Client: How does a nanobody grip a surface where exposed aromatic and aliphatic side chains lie among polar groups that need hydrogen-bond partners? My target is a macrophage mannose receptor 1-like protein from Percomorphaceae, possibly just one domain.

Target sequence: MMCPEGWEVFQGRCYSFVNEDMTWPQAQSNCAMMDSMLVSVHSAQEYGFLQQLTSNNGNQNAWLGGFYLQDQWLWIDGSWFYNNSWGSESPDSSNPCLLLNTYVAWSNSPCNVGGFASICVKNSNVRKSIFVFA

Starting nanobody: QVQLVESGGGSVQAGGSLRLSCAASGVIKDLYWIGWFRQAPGKQREFVAAINLGYDGTYYADSVKGRFTITRDNAKNTMYLQMDSLKPEDTAVYYCNALRLYYGDDISLYWGQGTQVTVSS

This is the structural model for those sequences.
Amino acid sequence: MMCPEGWEVFQGRCYSFVNEDMTWPQAQSNCAMMDSMLVSVHSAQEYGFLQQLTSNNGNQNAWLGGFYLQDQWLWIDGSWFYNNSWGSESPDSSNPCLLLNTYVAWSNSPCNVGGFASICVKNSNVRKSIFVFA
Amino acid sequence: QVQLVESGGGSVQAGGSLRLSCAASGVIKDLYWIGWFRQAPGKQREFVAAINLGYDGTYYADSVKGRFTITRDNAKNTMYLQMDSLKPEDTAVYYCNALRLYYGDDISLYWGQGTQVTVSS
């Protein structure tokens, strides 16, 4: 599978590092405009790749697609957040938006702090959509 | 602004099958995913399955993998949960839920009213 120009490939998914300081909602909206999502992390191997991507772009942190809502952490793509034990499973709910950290497991921040880069992910034909007739 | 209506619950003997439906209506244009949680009396609500509407990602709790299958029918704006090889421990109220993401950080998680599934031994 080939990724769009300027996107990095890892294990069948395409990633774009957005090296502009944004809030979490701004980062989410930016990924959405590129028919993508803030990244939801499915494995430790993927997290290691994302850490390297972030470090290679001169950053220690980047927004991820994790957020706290209705007394639980959620991935924006719908995968079960608590399926993995390799990340932090007890982020402070006062800091309800998830950050990658290049040195340790992920961290978190208030969602309206505008100081972080972000990582968008998609595969072929990923888009925001409704249920549609076939 | 999103309405989710579950159907297909009922009583079945262990080893049997049921198919749950979740019909979505309202402002469903920006749904990112739709899925199922369940809650047995006196227990915490638990994740069952979800399907990402932007790409064909399906996710299952370990307790249901291989027995349950989530699918969608875009023509009917309906998601299905096929539940096979049912066990008494699958007895619960099953809730459909969906994440809607709209511009400007408007993230909403919607829930249906629930449908009862009872599995007798």
């Amino acid at each position: 599978m080939m990724c769009p120009e300027g996107w990095e490939v890892f294990q069948g998914r395409c990633y774009s590092f957005v090296n502009e300081d944004m809030t979490w909602p701004q980062a989410q909206s930016n990924c959405a405009m590129m028919d993508s999502m803030l990244v939801s992390v499915h494995s430790a191997q993927e997290y290691g790749f994302l850490q390297q991507l972030t470090s290679n772009n001169g950053n220690q942190n980047a927004w991820l697609g994790g957020f706290y809502l209705q007394d639980q952490w959620l991935w924006i793509d719908g995968s079960w957040f608590y399926n993995n034990s390799w990340g932090s499973e007890s982020p402070d709910s006062s800091n309800p938006c998830l950050l990658l950290n290049t040195y340790v497991a992920w961290s978190n921040s208030p969602c309206n702090v505008g100081g972080f880069a972000s990582i968008c992910v998609k595969n072929s034909n990923v888009r925001k959509s409704i249920f549609v007739f076939a | 602004q999103v309405q989710l209506v579950e159907s297909g619950g009922g009583s079945v003997q262990a080893g049997g099958s049921l198919r749950l439906s979740c019909a979505a209506s309202g402002v469903i244009k920006d749904l990112y995913w739709i899925g199922w949680f369940r809650q047995a009396p006196g227990k915490q609500r638990e994740f069952v399955a979800a399907i990402n509407l932007g790409y064909d990602g399906t996710y299952y709790a370990d307790s249901v993998k291989g027995r349950f299958t989530i699918t969608r029918d875009n023509a009917k704006n309906t998601m299905y949960l096929q539940m096979d090889s049912l066990k008494p421990e699958d007895t619960a109220v099953y809730y459909c839920n969906a994440l809607r993401l709209y511009y400007g950080d408007d993230i909403s998680l919607y829930w249906g009213q629930g449908t009862q599934v009872t599995v007798s031994s």

Consultant: It has to cover the oily patches without stranding the polar groups away from water. All structures and outcomes here are computed, and none has been measured. Numbering runs sequentially along each chain, without an antibody scheme.

Client: Each round mutates the running best, initially the starting nanobody. What does Leu109Asn in CDR3 do?

Consultant: Predicted affinity is far lower. The leucine rests against target Leu69 and Gln70, and its backbone hydrogen-bonds to Gln70. Asparagine gives no reliable binding pose, perhaps because its short, polar side chain cannot replace that nonpolar contact.

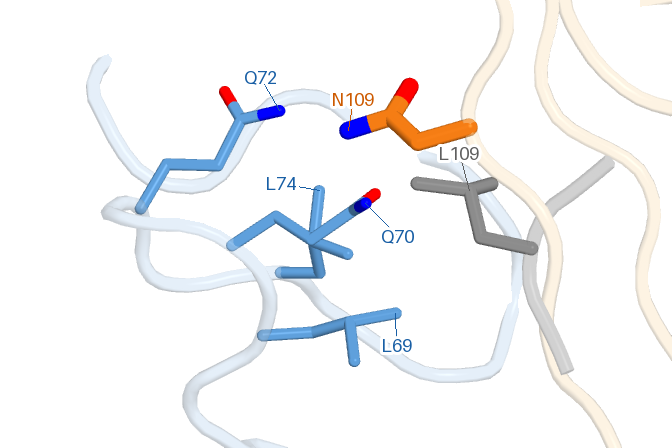
Leu109Asn is shown near target Leu69, Gln70, Gln72 and Leu74, with the old side chain gray, the new one orange and target residues blue. Dashes in these pictures mark polar contacts in a single prediction; the description keeps to bonds found in a majority of the models.

Client: What about Lys29Tyr in CDR1?

Consultant: It ranks far below the start. The lysine has no persistent contact with the target, yet the tyrosine variant cannot be placed confidently. The contacts do not explain this.

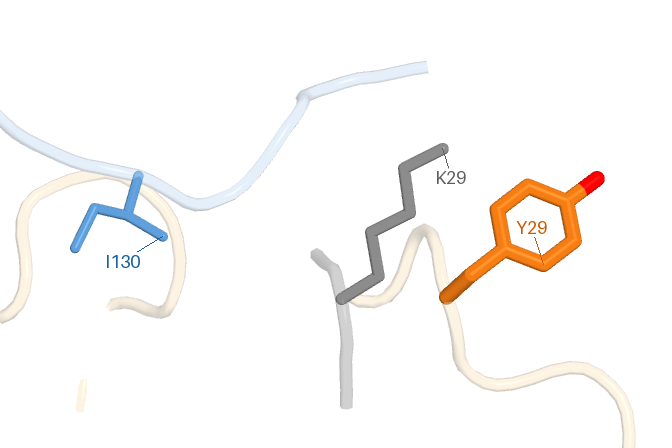
Lys29Tyr is shown with target Ile130.

Client: And Tyr59Ile in CDR2?

Consultant: Computed binding goes down sharply. The tyrosine lies against target His42, Asp77, Gly78 and Ser79 and hydrogen-bonds to Asp77. Isoleucine offers neither a flat ring nor a hydroxyl, which may be why no dependable pose emerges.

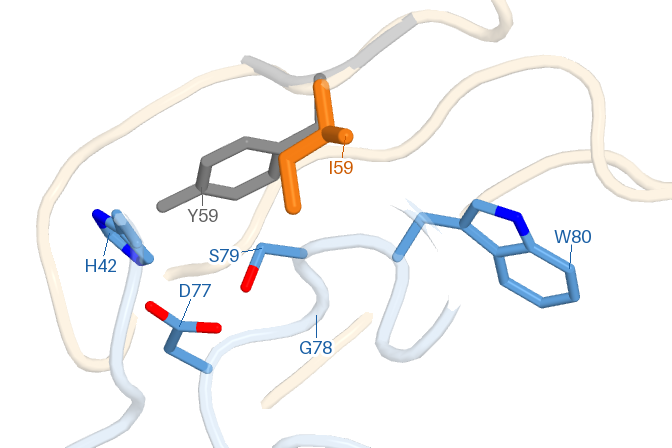
Tyr59Ile is overlaid on the earlier pose, beside target His42, Asp77, Gly78, Ser79 and Trp80.

Client: How does Leu31Tyr in CDR1 fare?

Consultant: It is computed to be strongly unfavorable. The leucine only grazes target Phe131, and with tyrosine the pose becomes uncertain. The ring might be too bulky, but so faint a contact says little about the cause.

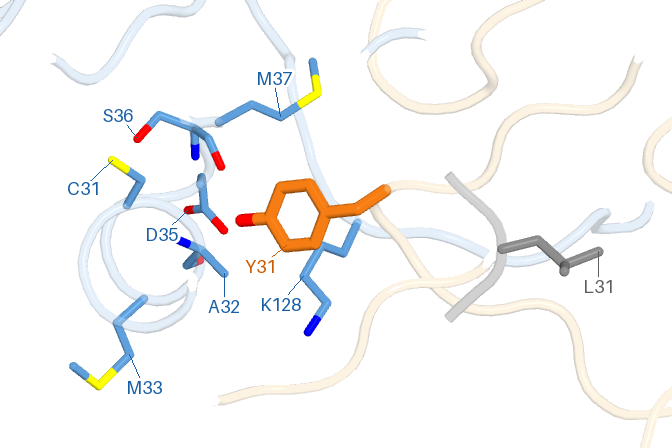
Leu31Tyr is overlaid on the earlier pose, near target Ala32, Met33, Met37 and Lys128.

Client: Suppose CDR2 takes Leu53Tyr.

Consultant: That scores below the start. Leucine brushes target Ser129 and Phe131, whereas tyrosine settles against Phe131. Meanwhile, binder Asp105 in CDR3 loses target Pro25, so the local aromatic contact may come at the expense of fit elsewhere.

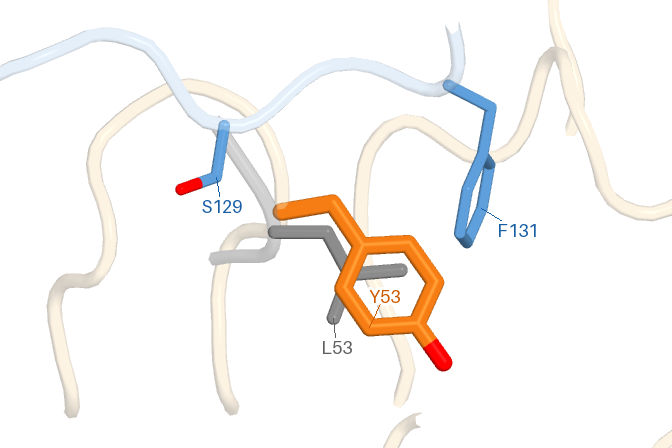
Leu53Tyr is shown with target Ser129 and Phe131.

Client: And next door, Gly54Tyr?

Consultant: Predicted affinity is higher, and this becomes the running best. Glycine only skims target Ser129, while the tyrosine forms a backbone-to-backbone hydrogen bond with it. Since that bond does not involve the ring, the gain may come partly from replacing flexible glycine and steadying the loop.

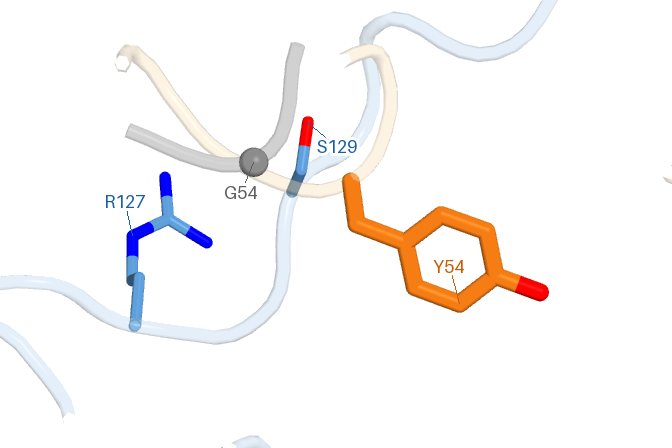
Gly54Tyr is shown with target Arg127 and Ser129.

Client: With Tyr54 carried forward, what does Leu109Val in CDR3 do?

Consultant: It ranks far lower. The leucine's contacts with target Leu69 and Gln70 give way to an uncertain pose. Valine is nonpolar but, like asparagine, smaller than leucine, so size and shape probably matter here as well as oiliness.

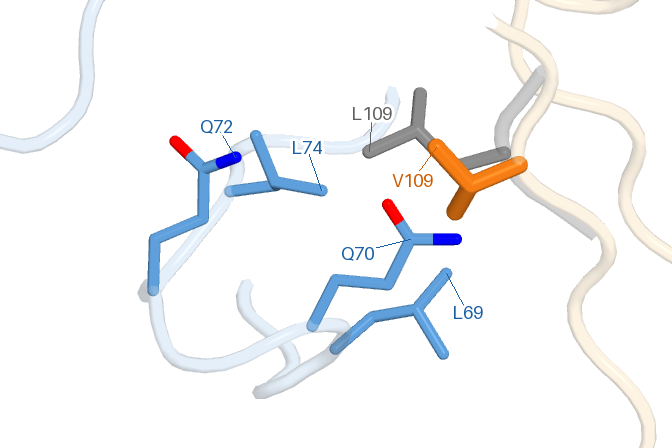
Leu109Val is overlaid on the earlier pose, beside target Leu69, Gln70, Gln72 and Leu74.

Client: What about the same swap elsewhere in CDR3, Leu101Val?

Consultant: Computed binding goes up, and Val101 joins Tyr54 in the running best. Leucine presses against target Gln28 and Ile76, whereas valine just reaches Ile76. Binder Tyr103 also gains a backbone hydrogen bond to target Ser29. The smaller side chain may let the loop sit better against that helix.

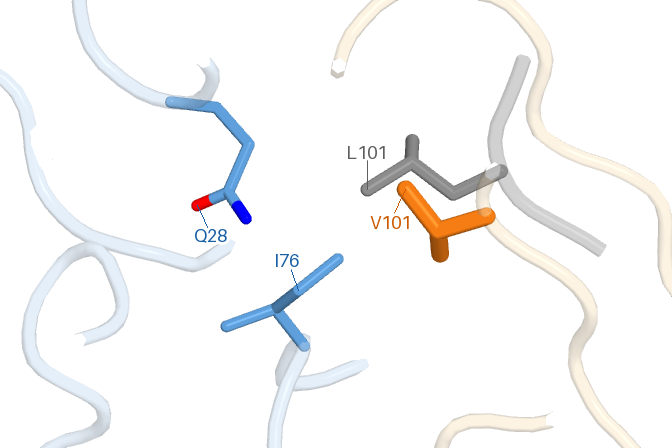
Leu101Val is shown with target Gln28 and Ile76.

Client: How does Tyr32Val in CDR1 compare?

Consultant: It scores about level, so the running best stands. Tyrosine hydrogen-bonds to target Gln28 and contacts Met37 and Ile76, while valine retains only Met37. The backbone bond to target Ser29 shifts from binder Tyr103 to Gly104. A nonpolar contact with Met37 may be enough at this position.

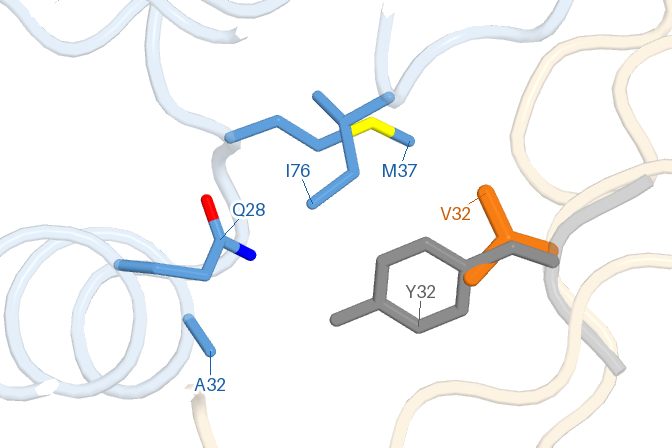
Tyr32Val is shown with target Gln28, Ala32, Met37 and Ile76.

Client: And Gly104Ser in CDR3?

Consultant: Predicted affinity is essentially unchanged, and glycine stays. It lightly touches target Trp24, Pro25, Gln28 and Ser29; serine brushes only Pro25 and Ser29. Binder Tyr103 loses its bond to target Ser29 without an evident penalty, so that bond alone may not explain the benefit of Val101.

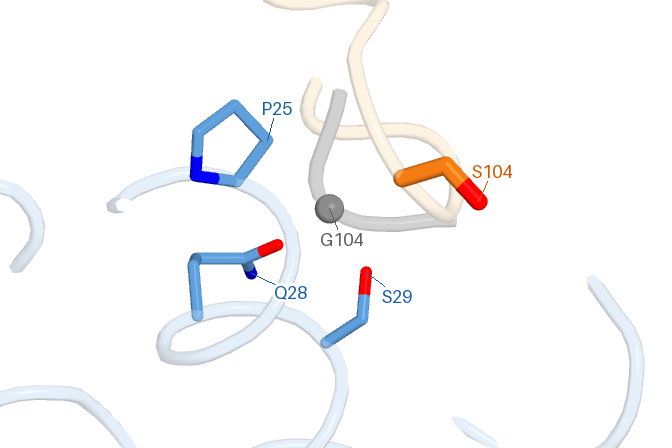
Gly104Ser is shown with target Pro25, Gln28 and Ser29.

Client: What happens with Ala50Gln in CDR2?

Consultant: It scores far below the running best. Alanine makes glancing contact with target Gly78, while glutamine lies firmly against it, and binder Arg72 gains target Phe133. Despite these additions, a long polar side chain probably crowds the close approach that a target glycine allows.

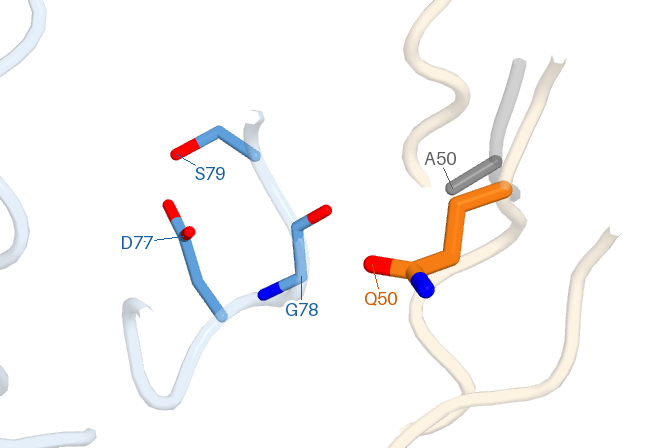
Ala50Gln is shown with target Asp77, Gly78 and Ser79.

Client: What does Tyr59Gln in CDR2 give?

Consultant: Much lower predicted affinity. Glutamine can donate a hydrogen bond, but no credible pose replaces the tyrosine's hold on target His42, Asp77, Gly78 and Ser79. Polarity without the ring appears insufficient.

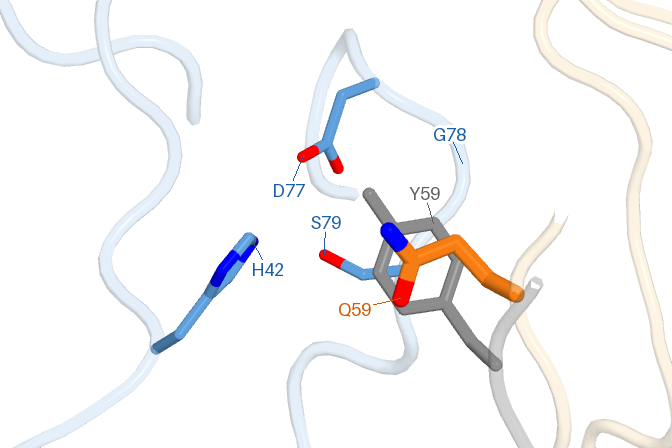
Tyr59Gln is shown with target His42, Asp77, Gly78 and Ser79.

Client: And Tyr32Arg in CDR1?

Consultant: That is computed to be highly unfavorable. Tyrosine bonds to target Gln28 and covers Met37 and Ile76, whereas arginine leaves the pose unresolved. Since valine is tolerated, the likely trouble is a long, charged side chain beside those nonpolar residues.

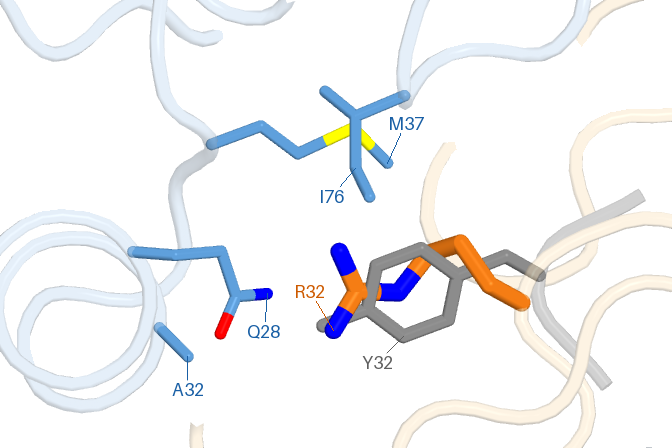
Tyr32Arg is shown with target Gln28, Ala32, Met37 and Ile76.

Client: How about Ala50Ile in CDR2?

Consultant: It ranks lower, though the drop is smaller than with glutamine. Isoleucine turns alanine's light touch on target Gly78 into full contact, and binder Gly104 gains a backbone bond to target Ser29. With polar and nonpolar replacements both losing ground, bulk is the likely shared problem.

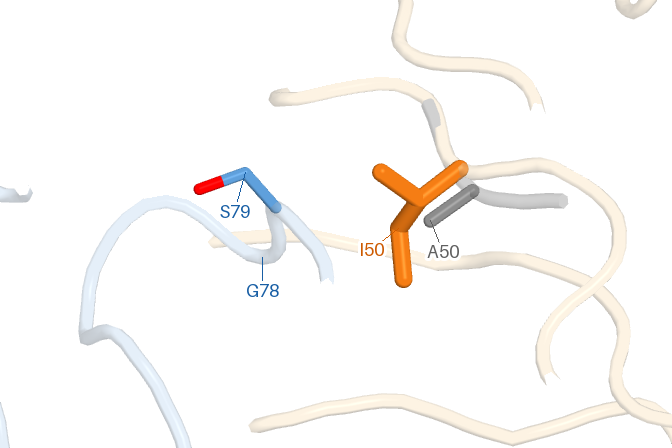
Ala50Ile is shown with target Gly78 and Ser79.

Client: What does Ile34Val in CDR1 change?

Consultant: Computed binding hardly moves, and the mutation is not kept. Isoleucine meets target Phe133, while the shorter valine has no consistent target partner. That contact seems to contribute little.

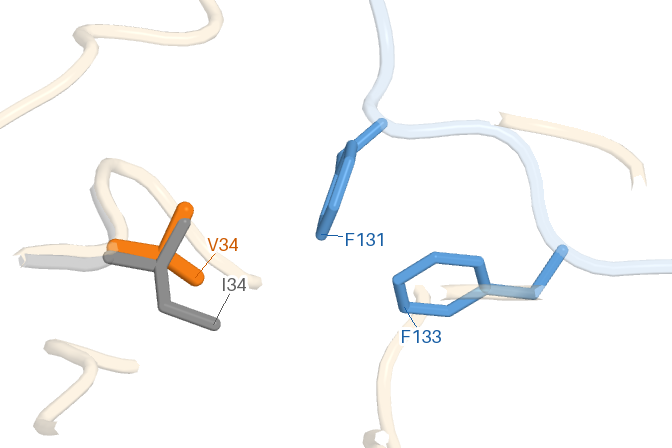
Ile34Val is shown with target Phe131 and Phe133.

Client: And Tyr59Arg in CDR2?

Consultant: Computed binding goes down steeply. Arginine could in principle pair with target Asp77, but the variant finds no trustworthy pose. Taken with isoleucine and glutamine, this suggests that the patch from target Asp77 to Ser79, with His42, suits tyrosine's combination of ring and hydroxyl.

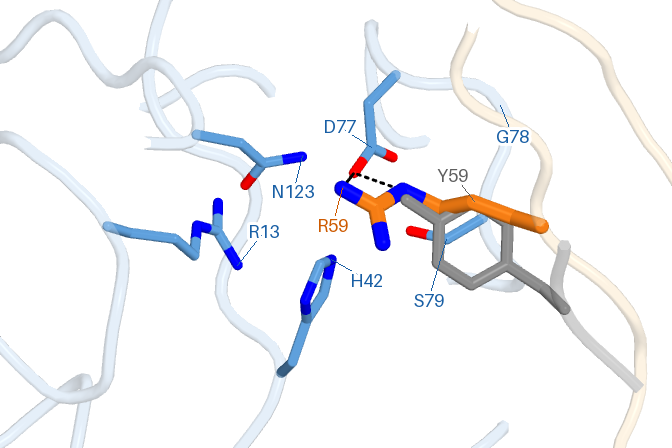
Tyr59Arg is shown with target Arg13, His42, Asp77, Gly78, Ser79 and Asn123.

Client: What about reversing a charge in CDR1, with Lys29Glu?

Consultant: It ranks about the same, so lysine remains. In the running best, lysine grazes target Phe133; glutamate instead skims Ile130 and Val132, while binder Ile28, Leu31 and Ile34 gain contact with target Phe131. The sign of the charge seems unimportant, although the earlier tyrosine result warns that this position is not freely variable.

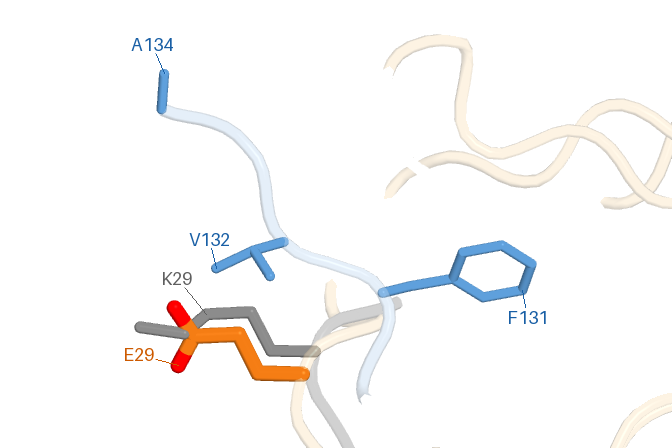
Lys29Glu is shown with target Phe131, Val132 and Ala134.

Client: And Val101Asp in CDR3?

Consultant: Predicted affinity is lower. Where valine just reaches target Ile76, aspartate sits against it and hydrogen-bonds to target Gln28. Binder Asn74 gains target Phe133, but binder Tyr103 loses its bond to target Ser29, and binder Asp105 loses target Pro25. The new bond probably cannot repay putting a charge beside Ile76 and disturbing the loop.

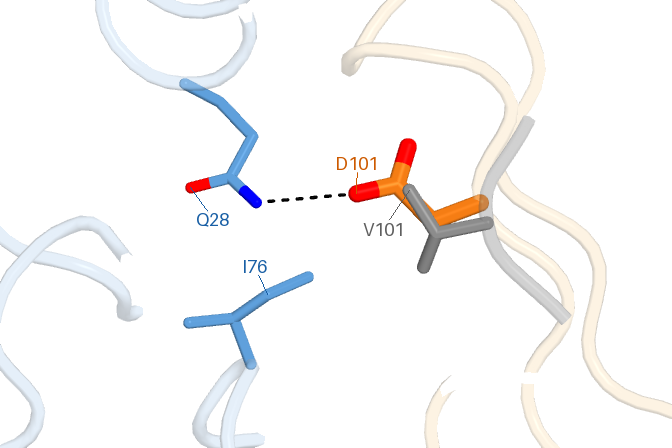
Val101Asp is shown with target Gln28 and Ile76.

Client: Which design comes out best overall?

Consultant: The one carrying Gly54Tyr and Leu101Val, which ranks far above the start and has a confidently predicted interface. In its final model, binder Tyr54 lies against target Met37 and the Ser129 bond is not seen, so the source of that gain remains uncertain.

Final nanobody: QVQLVESGGGSVQAGGSLRLSCAASGVIKDLYWIGWFRQAPGKQREFVAAINLYYDGTYYADSVKGRFTITRDNAKNTMYLQMDSLKPEDTAVYYCNALRVYYGDDISLYWGQGTQVTVSS

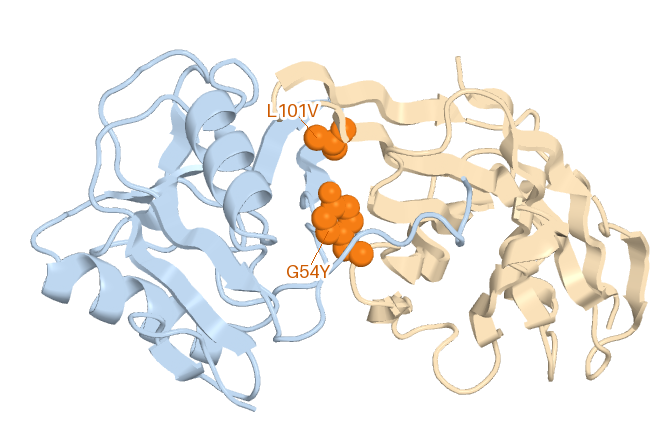
The whole final complex is shown with the target pale blue, the binder pale orange and the side chains that differ from the start as orange spheres.

Client: So what does this target want from a binder?

Consultant: The predictions favor tyrosine at binder position 59, covering target His42 and Asp77 through Ser79, and leucine at 109, beside target Gln70. Every replacement tried at either position ranks far lower. They also favor tiny alanine at 50 facing target Gly78, tyrosine over glycine at 54, compact nonpolar valine at 101, and tyrosine or valine at 32 against target Met37.

Other modelled contacts are untested by mutation. Binder Trp33, Asn52 and Tyr55 hydrogen-bond to the target's Ile76–Asp77 loop, and binder Trp111 to target Gln70. Binder Phe37 and Phe47 meet target Trp80, while binder Leu99 and Ile107 cover target Phe67.

The predictions argue against added bulk at binder position 50, arginine at 32, aspartate at 101, and tyrosine at 29, 31 or 53. Contacts with target Phe131 and Phe133 come and go without tracking the outcome, so the favored approach is to preserve the fit around the target's Asp77 loop and Gln70 before seeking more contact elsewhere.